The starting design is a 64-residue minibinder with three strands and a helix, set against a largely helical patch on an archaeal PIN domain-containing protein.

Target: MLGSLRESPRRSRMKSTILKALLDSTYLLPTFGIEIEGLTDEEVARLREAKIKGKVKLYCSPLSWIEIIGKVCREMEHAKIELDEIIDNAVKSLLKSRFYEWIHPNSEAVKLAFKLRRLGHKDNIDNLLYATSIKEGIILLTMDEDLKRFLTRNNLKTENLLDHKDLLEELEHHR

Starting design: MKKKYKAFDFLVKVKGPNGENLKFFQPVKDFKTKEEAKNFIKEKFEKDGFKVISIRLIAWEEEK

Here is the predicted structure of the unmutated complex.
């Protein structure tokens, strides 16, 4: 019996009409009013419209709170903006709107994250986000080129790493 | 009575108390109309000390 009779389930699931993307913390910052270099208001609006129209599901990890807290506090202190009201509003938007689905690393993702750390990638939040995306079979939405280079150097999968421009282009092909 | 609640997503532009221009992508749910959702957003930001400049609808859907 030839192996060609056993189709790759992963490739078949990647052709689903509903895309699924795990967002890194950078893509969550606009909820806090933080502008992101390389990401326009219209691009964010197009992604959010695609979610609402059911063309993509957006996922978040609770691990991203660690990075969000640091990034938001630094930006607000630099801009000398009162933090409490902005934070309360944005936290409610992320947690209570049901716009995002929240997922945790499973045991296989944790084991893969240990491997990434041992290979020399020291950002363990990104290790767990990448590993979660791999073990869930979903897109990791990220602009992190250093992560992509690290993965390539170590012969690890990078095909599920998209930025917003890649994801928007993918959504155009499925219209 | 069948409840047909909607989820909305808005781009909200505000001016902060110190004159900062800020933008927020604001999803909301459990509203029957866009107007109710906009009023909720306006009141919330004004209560927090912001001046609401605009509330632009990005998209909406009926809740399941």
């Amino acid at each position: 019996m030839l192996g060609s009779l056993r189709e790759s389930p992963r490739r078949s699931r990647m052709k689903s009409t509903i895309l699924k993307a795990l967002l890194d913390s950078t893509y969550l910052l606009p909820t806090f009013g933080i502008e992101i270099e390389g990401l326009t208001d219209e691009e964010v609006a197009r992604l959010r419209e695609a979610k609402i129209k059911g063309k993509v599901k957006l996922y978040c990890s609770p691990l991203s709170w660690i990075e969000i807290i640091g990034k938001v506090c630094r930006e607000m202190e630099h801009a000398k903006i009162e933090l409490d009201e902005i934070i309360d509003n944005a936290v409610k938007s992320l947690l209570k709107s049901r716009f995002y689905e929240w997922i945790h690393p499973n045991s296989e993702a944790v084991k893969l994250a240990f491997k990434l750390r041992r290979l020399g990638h020291k950002d363990n939040i990104d290790n767990l986000l990448y590993a979660t995306s791999i073990k869930e079979g979903i897109i990791l939405l990220t602009m992190d080129e250093d992560l992509k280079r690290f993965l390539t150097r170590n012969n690890l999968k990078t095909e599920n790493l998209l930025d917003h421009k890649d994801l928007l282009e993918e959504l155009e092909h499925h219209r | 009575m069948k409840k047909k609640y909607k989820a909305f997503d808005f781009l909200v532009k505000v001016k902060g108390p110190n004159g900062e221009n800020l933008k927020f992508f604001q999803p909301v749910k459990d509203f029957k109309t866009k107007e109710e959702a906009k009023n909720f957003i306006k009141e919330k930001f004004e209560k927090d000390g912001f001046k609401v400049i605009s509330i632009r609808l990005i998209a909406w859907e009926e809740e399941k």

The binder's second strand runs through the middle of the interface, with F24 and F25 lying against the target. Its first and third strands meet the target helix that carries R48 and I52, while its own helix sits near the target's E85 and N89. Every structure and outcome here is computed, and none has been measured.

## Round 1: position 26

The first edit is Q to W at position 26, where the binder's glutamine hydrogen-bonds to the target's S93. Think of it as a predicted downgrade to binding.

The tryptophan rests against the target's I86, N89 and A90, but the bond to S93 is gone. In this setting, the added surface apparently does not repay that loss.

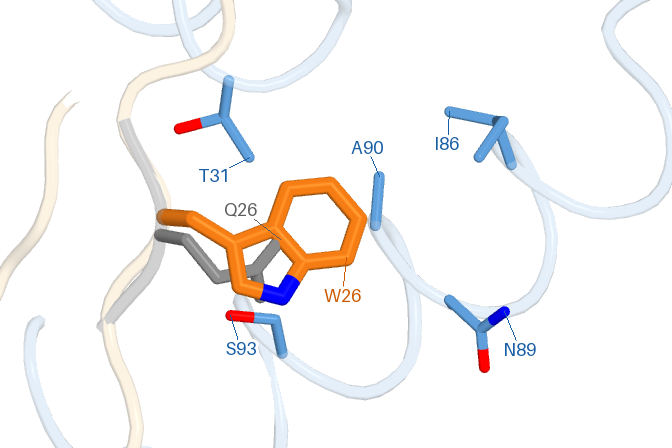
Q to W at position 26 near the target's I86, N89, A90 and S93, with the old side chain gray, the new one orange and target residues blue. Only one of the repeated predictions is pictured each time, with dashes for its possible hydrogen bonds; the text counts only contacts that most of the models share.

## Round 2: position 24

Next comes F to A at position 24, whose ring lies against the target's F32, G33 and I86. Predicted affinity stands below that of the best design so far, still the starting one.

Alanine only grazes the target's P30, T31 and G33. A methyl group probably cannot cover the greasy patch that the ring did.

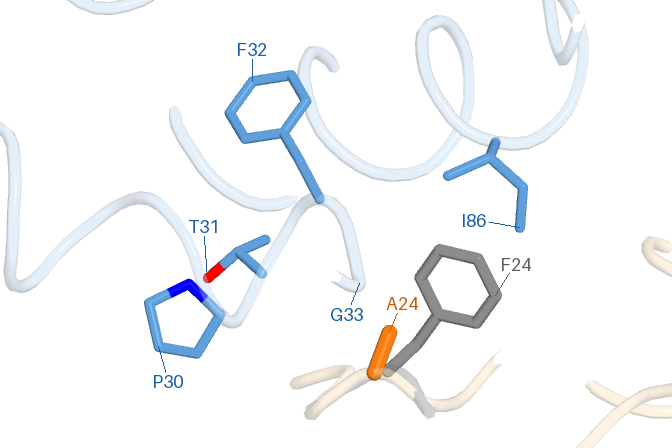
F to A at position 24, with the target's F32, G33 and I86.

## Round 3: position 59

A to N at position 59 replaces a small residue tucked against the target's E49 and I52. The variant is expected to fall far short of the best design so far.

No reliable bound structure emerges, so there are no new contacts to inspect. The spot may be too tight for a larger side chain.

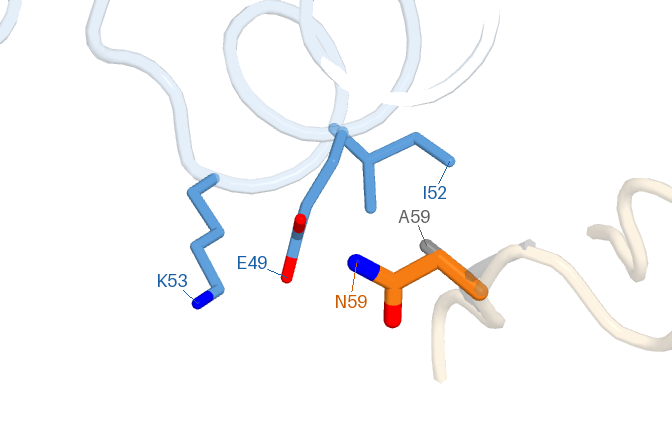
A to N at position 59, with the target's E49 and I52.

## Round 4: position 25

F to V at position 25 changes a ring that touches the target's P30, D41, V44, A45 and R48. After this edit, modelled affinity is much lower.

The binder cannot be placed with confidence. Valine is hydrophobic too, but likely too short to fill what looks like an anchoring pocket.

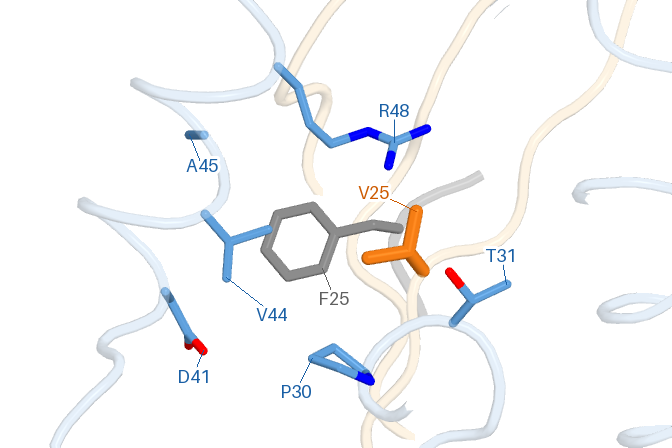
F to V at position 25, with the target's P30, D41, V44, A45 and R48.

## Round 5: position 58

The binder's I58 leans on the target's A45 and E49, and the edit is I to E at position 58. Computed affinity drops sharply relative to the best design so far.

The bound arrangement is again uncertain. Glutamate gives up a hydrophobic contact and would put a negative charge beside the target's E49, and either could hurt.

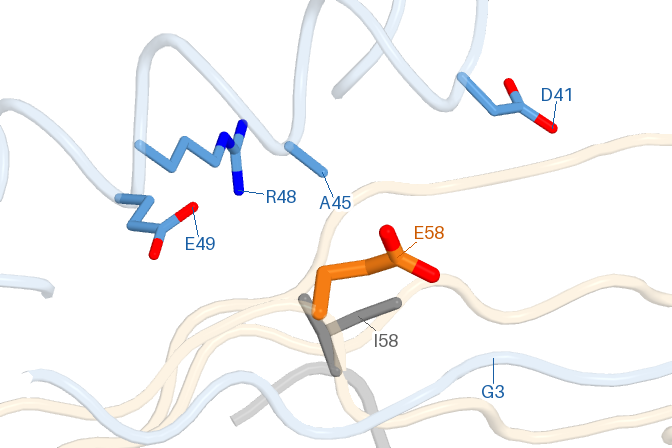
I to E at position 58, with the target's A45 and E49.

## Round 6: position 59

A to G at position 59 removes the methyl group that meets the target's E49 and I52. This variant is predicted to bind better, and it becomes the best design so far.

Glycine only brushes the target's I52. Nearby, the binder's I58 now reaches the target's R48, and its E61 trades contact with the target's I52 for a salt bridge to K51. Together with the asparagine result, this suggests that less bulk lets the strand settle more comfortably.

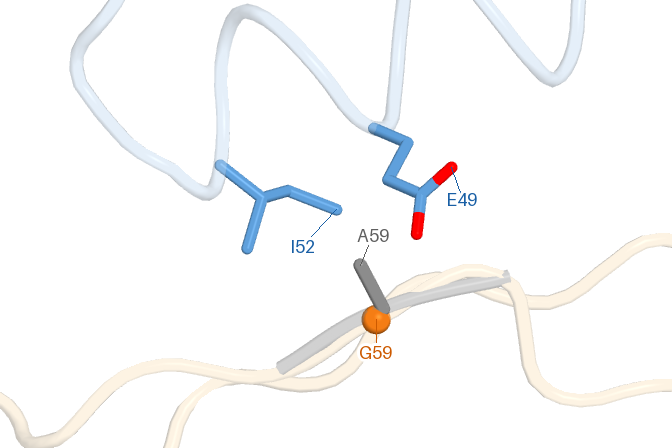
A to G at position 59, with the target's E49 and I52.

## Round 7: position 9

D to Q at position 9 alters an aspartate that forms a salt bridge with the target's R48 and touches I52 and F99. Count this as a large predicted downgrade.

The model finds no convincing placement. Glutamine is both neutral and longer, so charge, fit or both could be responsible.

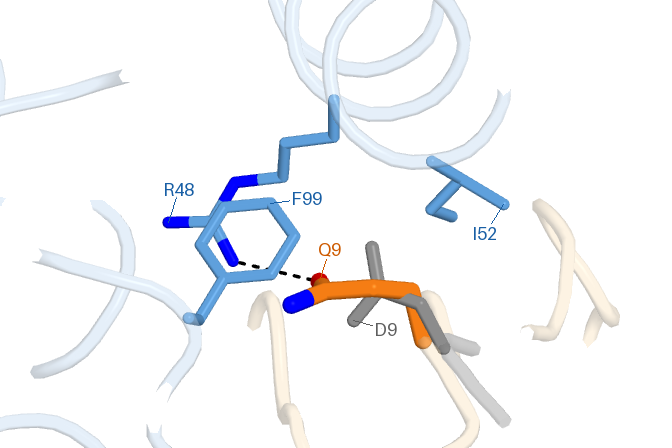
D to Q at position 9, with the target's R48, I52 and F99.

## Round 8: position 27

P to N at position 27 replaces a proline resting on the target's S93 and S97. Predicted affinity stands above that of the best design so far, so N27 is carried forward alongside G59.

The new residue touches the target's S97 and F99, and its backbone hydrogen-bonds to S93. The binder's F25 gains backbone bonds to the target's P30 and T31, while its Q26 leaves the target's N89 and S93 for the backbone of T31. Proline has no backbone NH and restricts the chain's shape, so replacing it plausibly frees the strand to make these bonds.

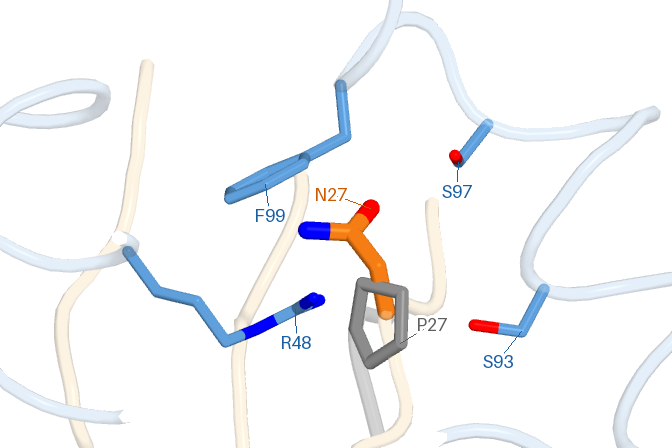
P to N at position 27, with the target's S93, S97 and F99.

## Round 9: position 9

D to E at position 9 lengthens the acid that pairs with the target's R48 and touches I52 and F99. The variant is expected to trail the best design so far by a wide margin.

Glutamate keeps the salt bridge and the contact with the target's I52, but loses F99. Charge alone seems insufficient: both longer replacements fare badly, which points to a need for aspartate's short reach.

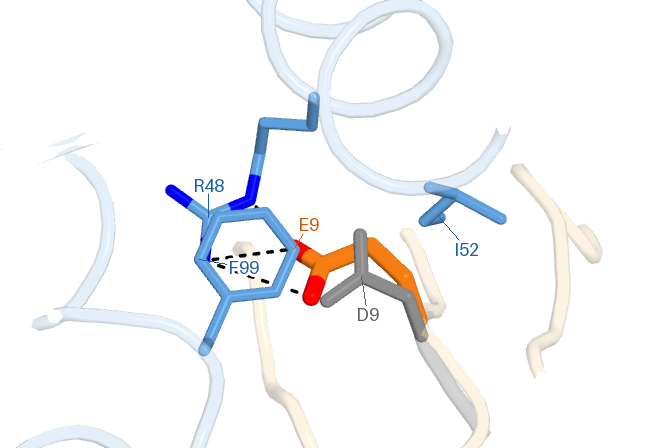
D to E at position 9, with the target's R48, I52 and F99.

## Round 10: position 27

N to D at position 27 adds a charge to the residue that bonds to the target's S93 and touches S97 and F99. Afterwards, modelled affinity is lower.

Aspartate keeps all of those contacts, so they do not explain the result. Partly burying a charge beside the target's F99 is one possible cost.

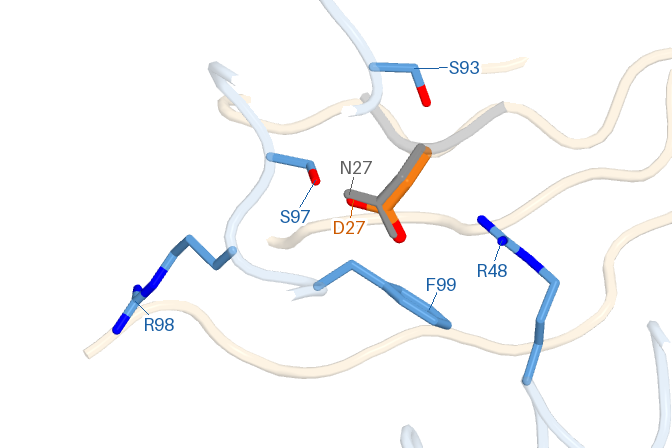
N to D at position 27, with the target's S93, S97 and F99.

## Round 11: position 24

F to G at position 24 removes the side chain covering the target's F32, G33 and I86. Computed affinity decreases steeply against the best design so far.

Glycine makes only glancing contact, and the binder's F25 and Q26 lose their hydrogen bonds to the target's T31. The binder's L22 picks up the target's L83 and I86, apparently without compensating. As with alanine, the missing ring is the likely cause, and glycine may also loosen the strand.

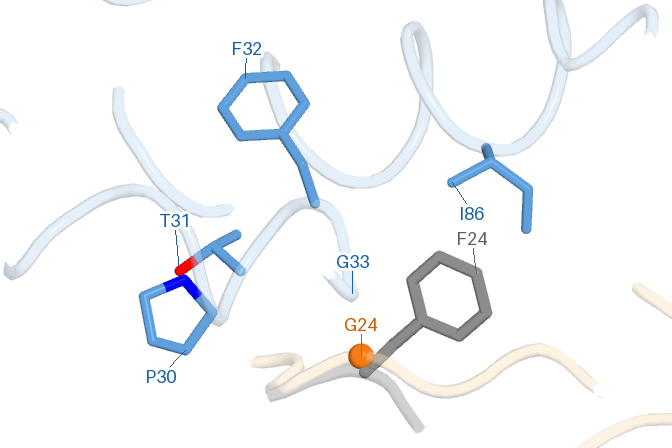
F to G at position 24, with the target's T31, F32, G33 and I86.

## Round 12: position 50

F to T at position 50 changes a binder loop residue that sits against the target's I86. The resulting interface is predicted to bind far worse.

Threonine makes no lasting contact with the target, and the binder's D48 loses touch with the target's E85. Although the binder's F45 now reaches the target's I86, the loop's ring seems important for holding this edge together.

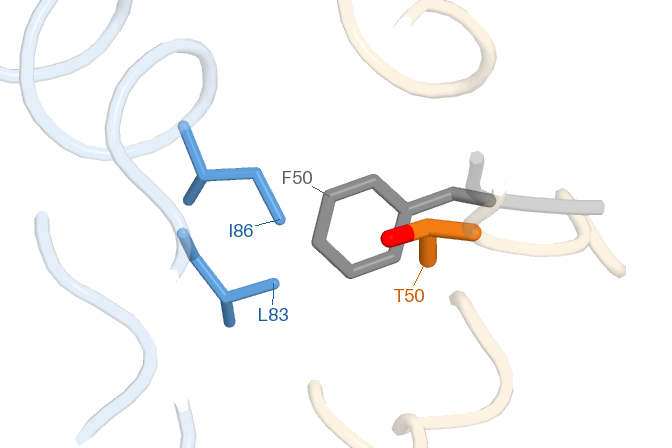
F to T at position 50, with the target's L83 and I86.

## Round 13: position 61

E to K at position 61 reverses the charge of a residue that touches the target's I52 and forms a salt bridge with K51. Think of it as roughly neutral for predicted binding. The best design so far keeps E61.

Lysine loses the bridge and just skims the target's I52. That pairing is probably worth little, as exposed salt bridges often are, though new contacts elsewhere may offset its loss.

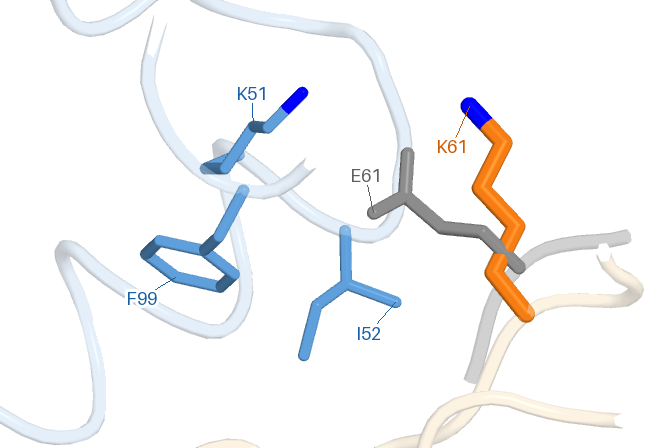
E to K at position 61, with the target's K51 and I52.

## Round 14: position 26

Q to W at position 26 returns, this time with G59 and N27 in place and the glutamine bonded to the backbone of the target's T31. Predicted affinity stands above that of the best design so far, and W26 is kept.

Tryptophan preserves that bond while lying against the target's T31, I86 and N89. The binder's F40 and F45 also gain contacts with the target's N89 and I86, respectively. In round 1 this edit cost a bond to the target's S93. Here that bond is already gone, so the ring likely adds surface at little cost.

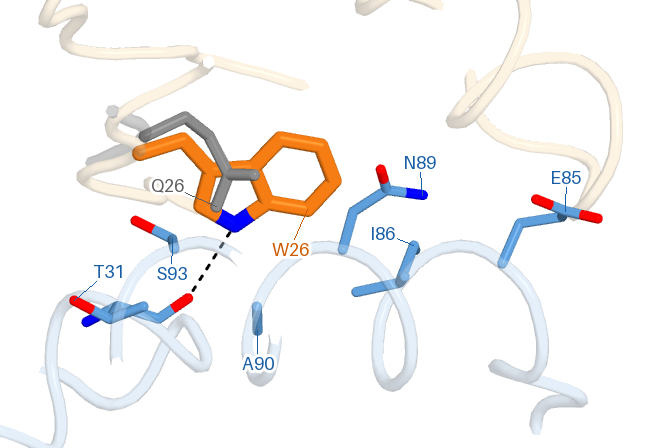
Q to W at position 26, with the target's T31, I86 and N89.

## Round 15: position 58

I to S at position 58 shrinks a side chain that meets the target's A45, R48 and E49. The variant is expected to fall well short of the best design so far.

Serine makes only faint contact with the target's I52. Since a neutral polar residue fares badly, as glutamate did, lost hydrophobic bulk is the likelier shared cause.

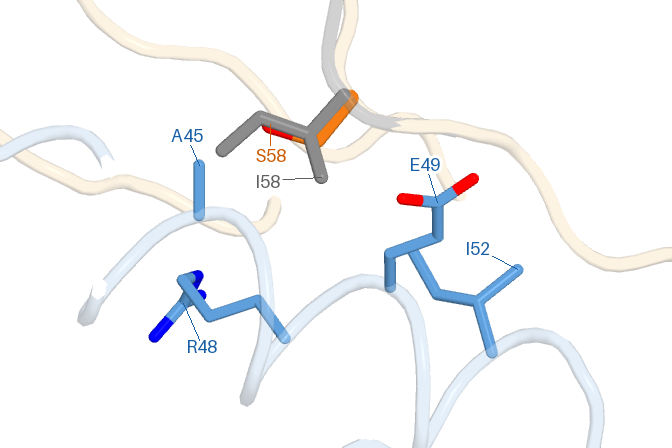
I to S at position 58, with the target's A45, R48, E49 and I52.

## Round 16: position 29

K to R at position 29 swaps a lysine that touches the target's K96. Modelled affinity is about the same, and the lysine stays.

Arginine shifts to the target's S97 and R98, close to the latter's like charge. This looks like an even trade at the rim.

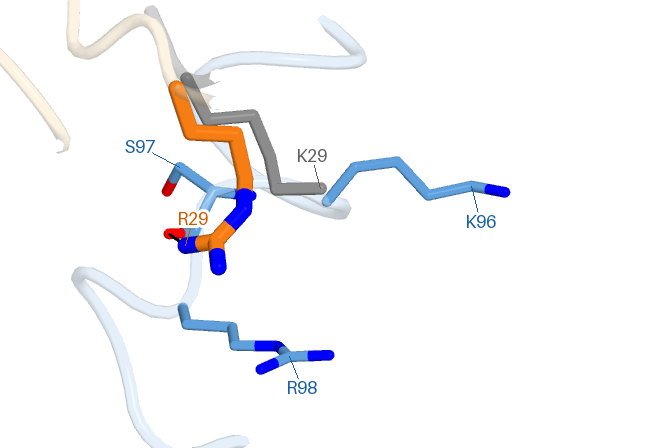
K to R at position 29, with the target's K96, S97 and R98.

## The overall best

The best design comes from round 14 and carries three edits: A to G at position 59, P to N at position 27 and Q to W at position 26. It is predicted to bind far better than the start, with a confidently modelled interface.

Final design: MKKKYKAFDFLVKVKGPNGENLKFFWNVKDFKTKEEAKNFIKEKFEKDGFKVISIRLIGWEEEK

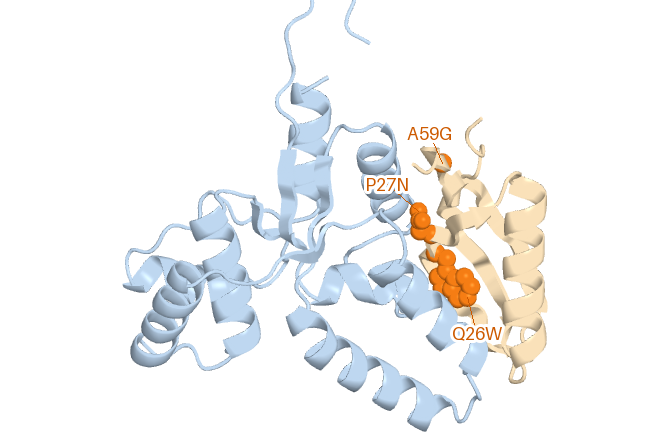
The final complex, with the target pale blue, the binder pale orange and the side chains that differ from the start as orange spheres.

## What this target wants

The predictions favor large hydrophobic side chains at the binder's main contacts: F25 between the target's P30 and R48, F24 by its F32 and I86, F50 against its I86, and I58 on its A45, R48 and E49. Every smaller or polar replacement tried at these positions lowers predicted affinity.

They also favor a short acid at binder position 9, facing the target's R48, and glycine at position 59. Neutral asparagine at position 27 does better than proline or aspartate, and accompanies a strand that hydrogen-bonds to the target's P30, T31 and S93. Tryptophan at position 26 is favored with N27 and G59 present, but not in the starting design.

Binder positions 29 and 61 tolerate the swaps tried. What the predictions discourage is trimming the hydrophobic anchors, lengthening position 9, crowding position 59 or placing an acid at position 27.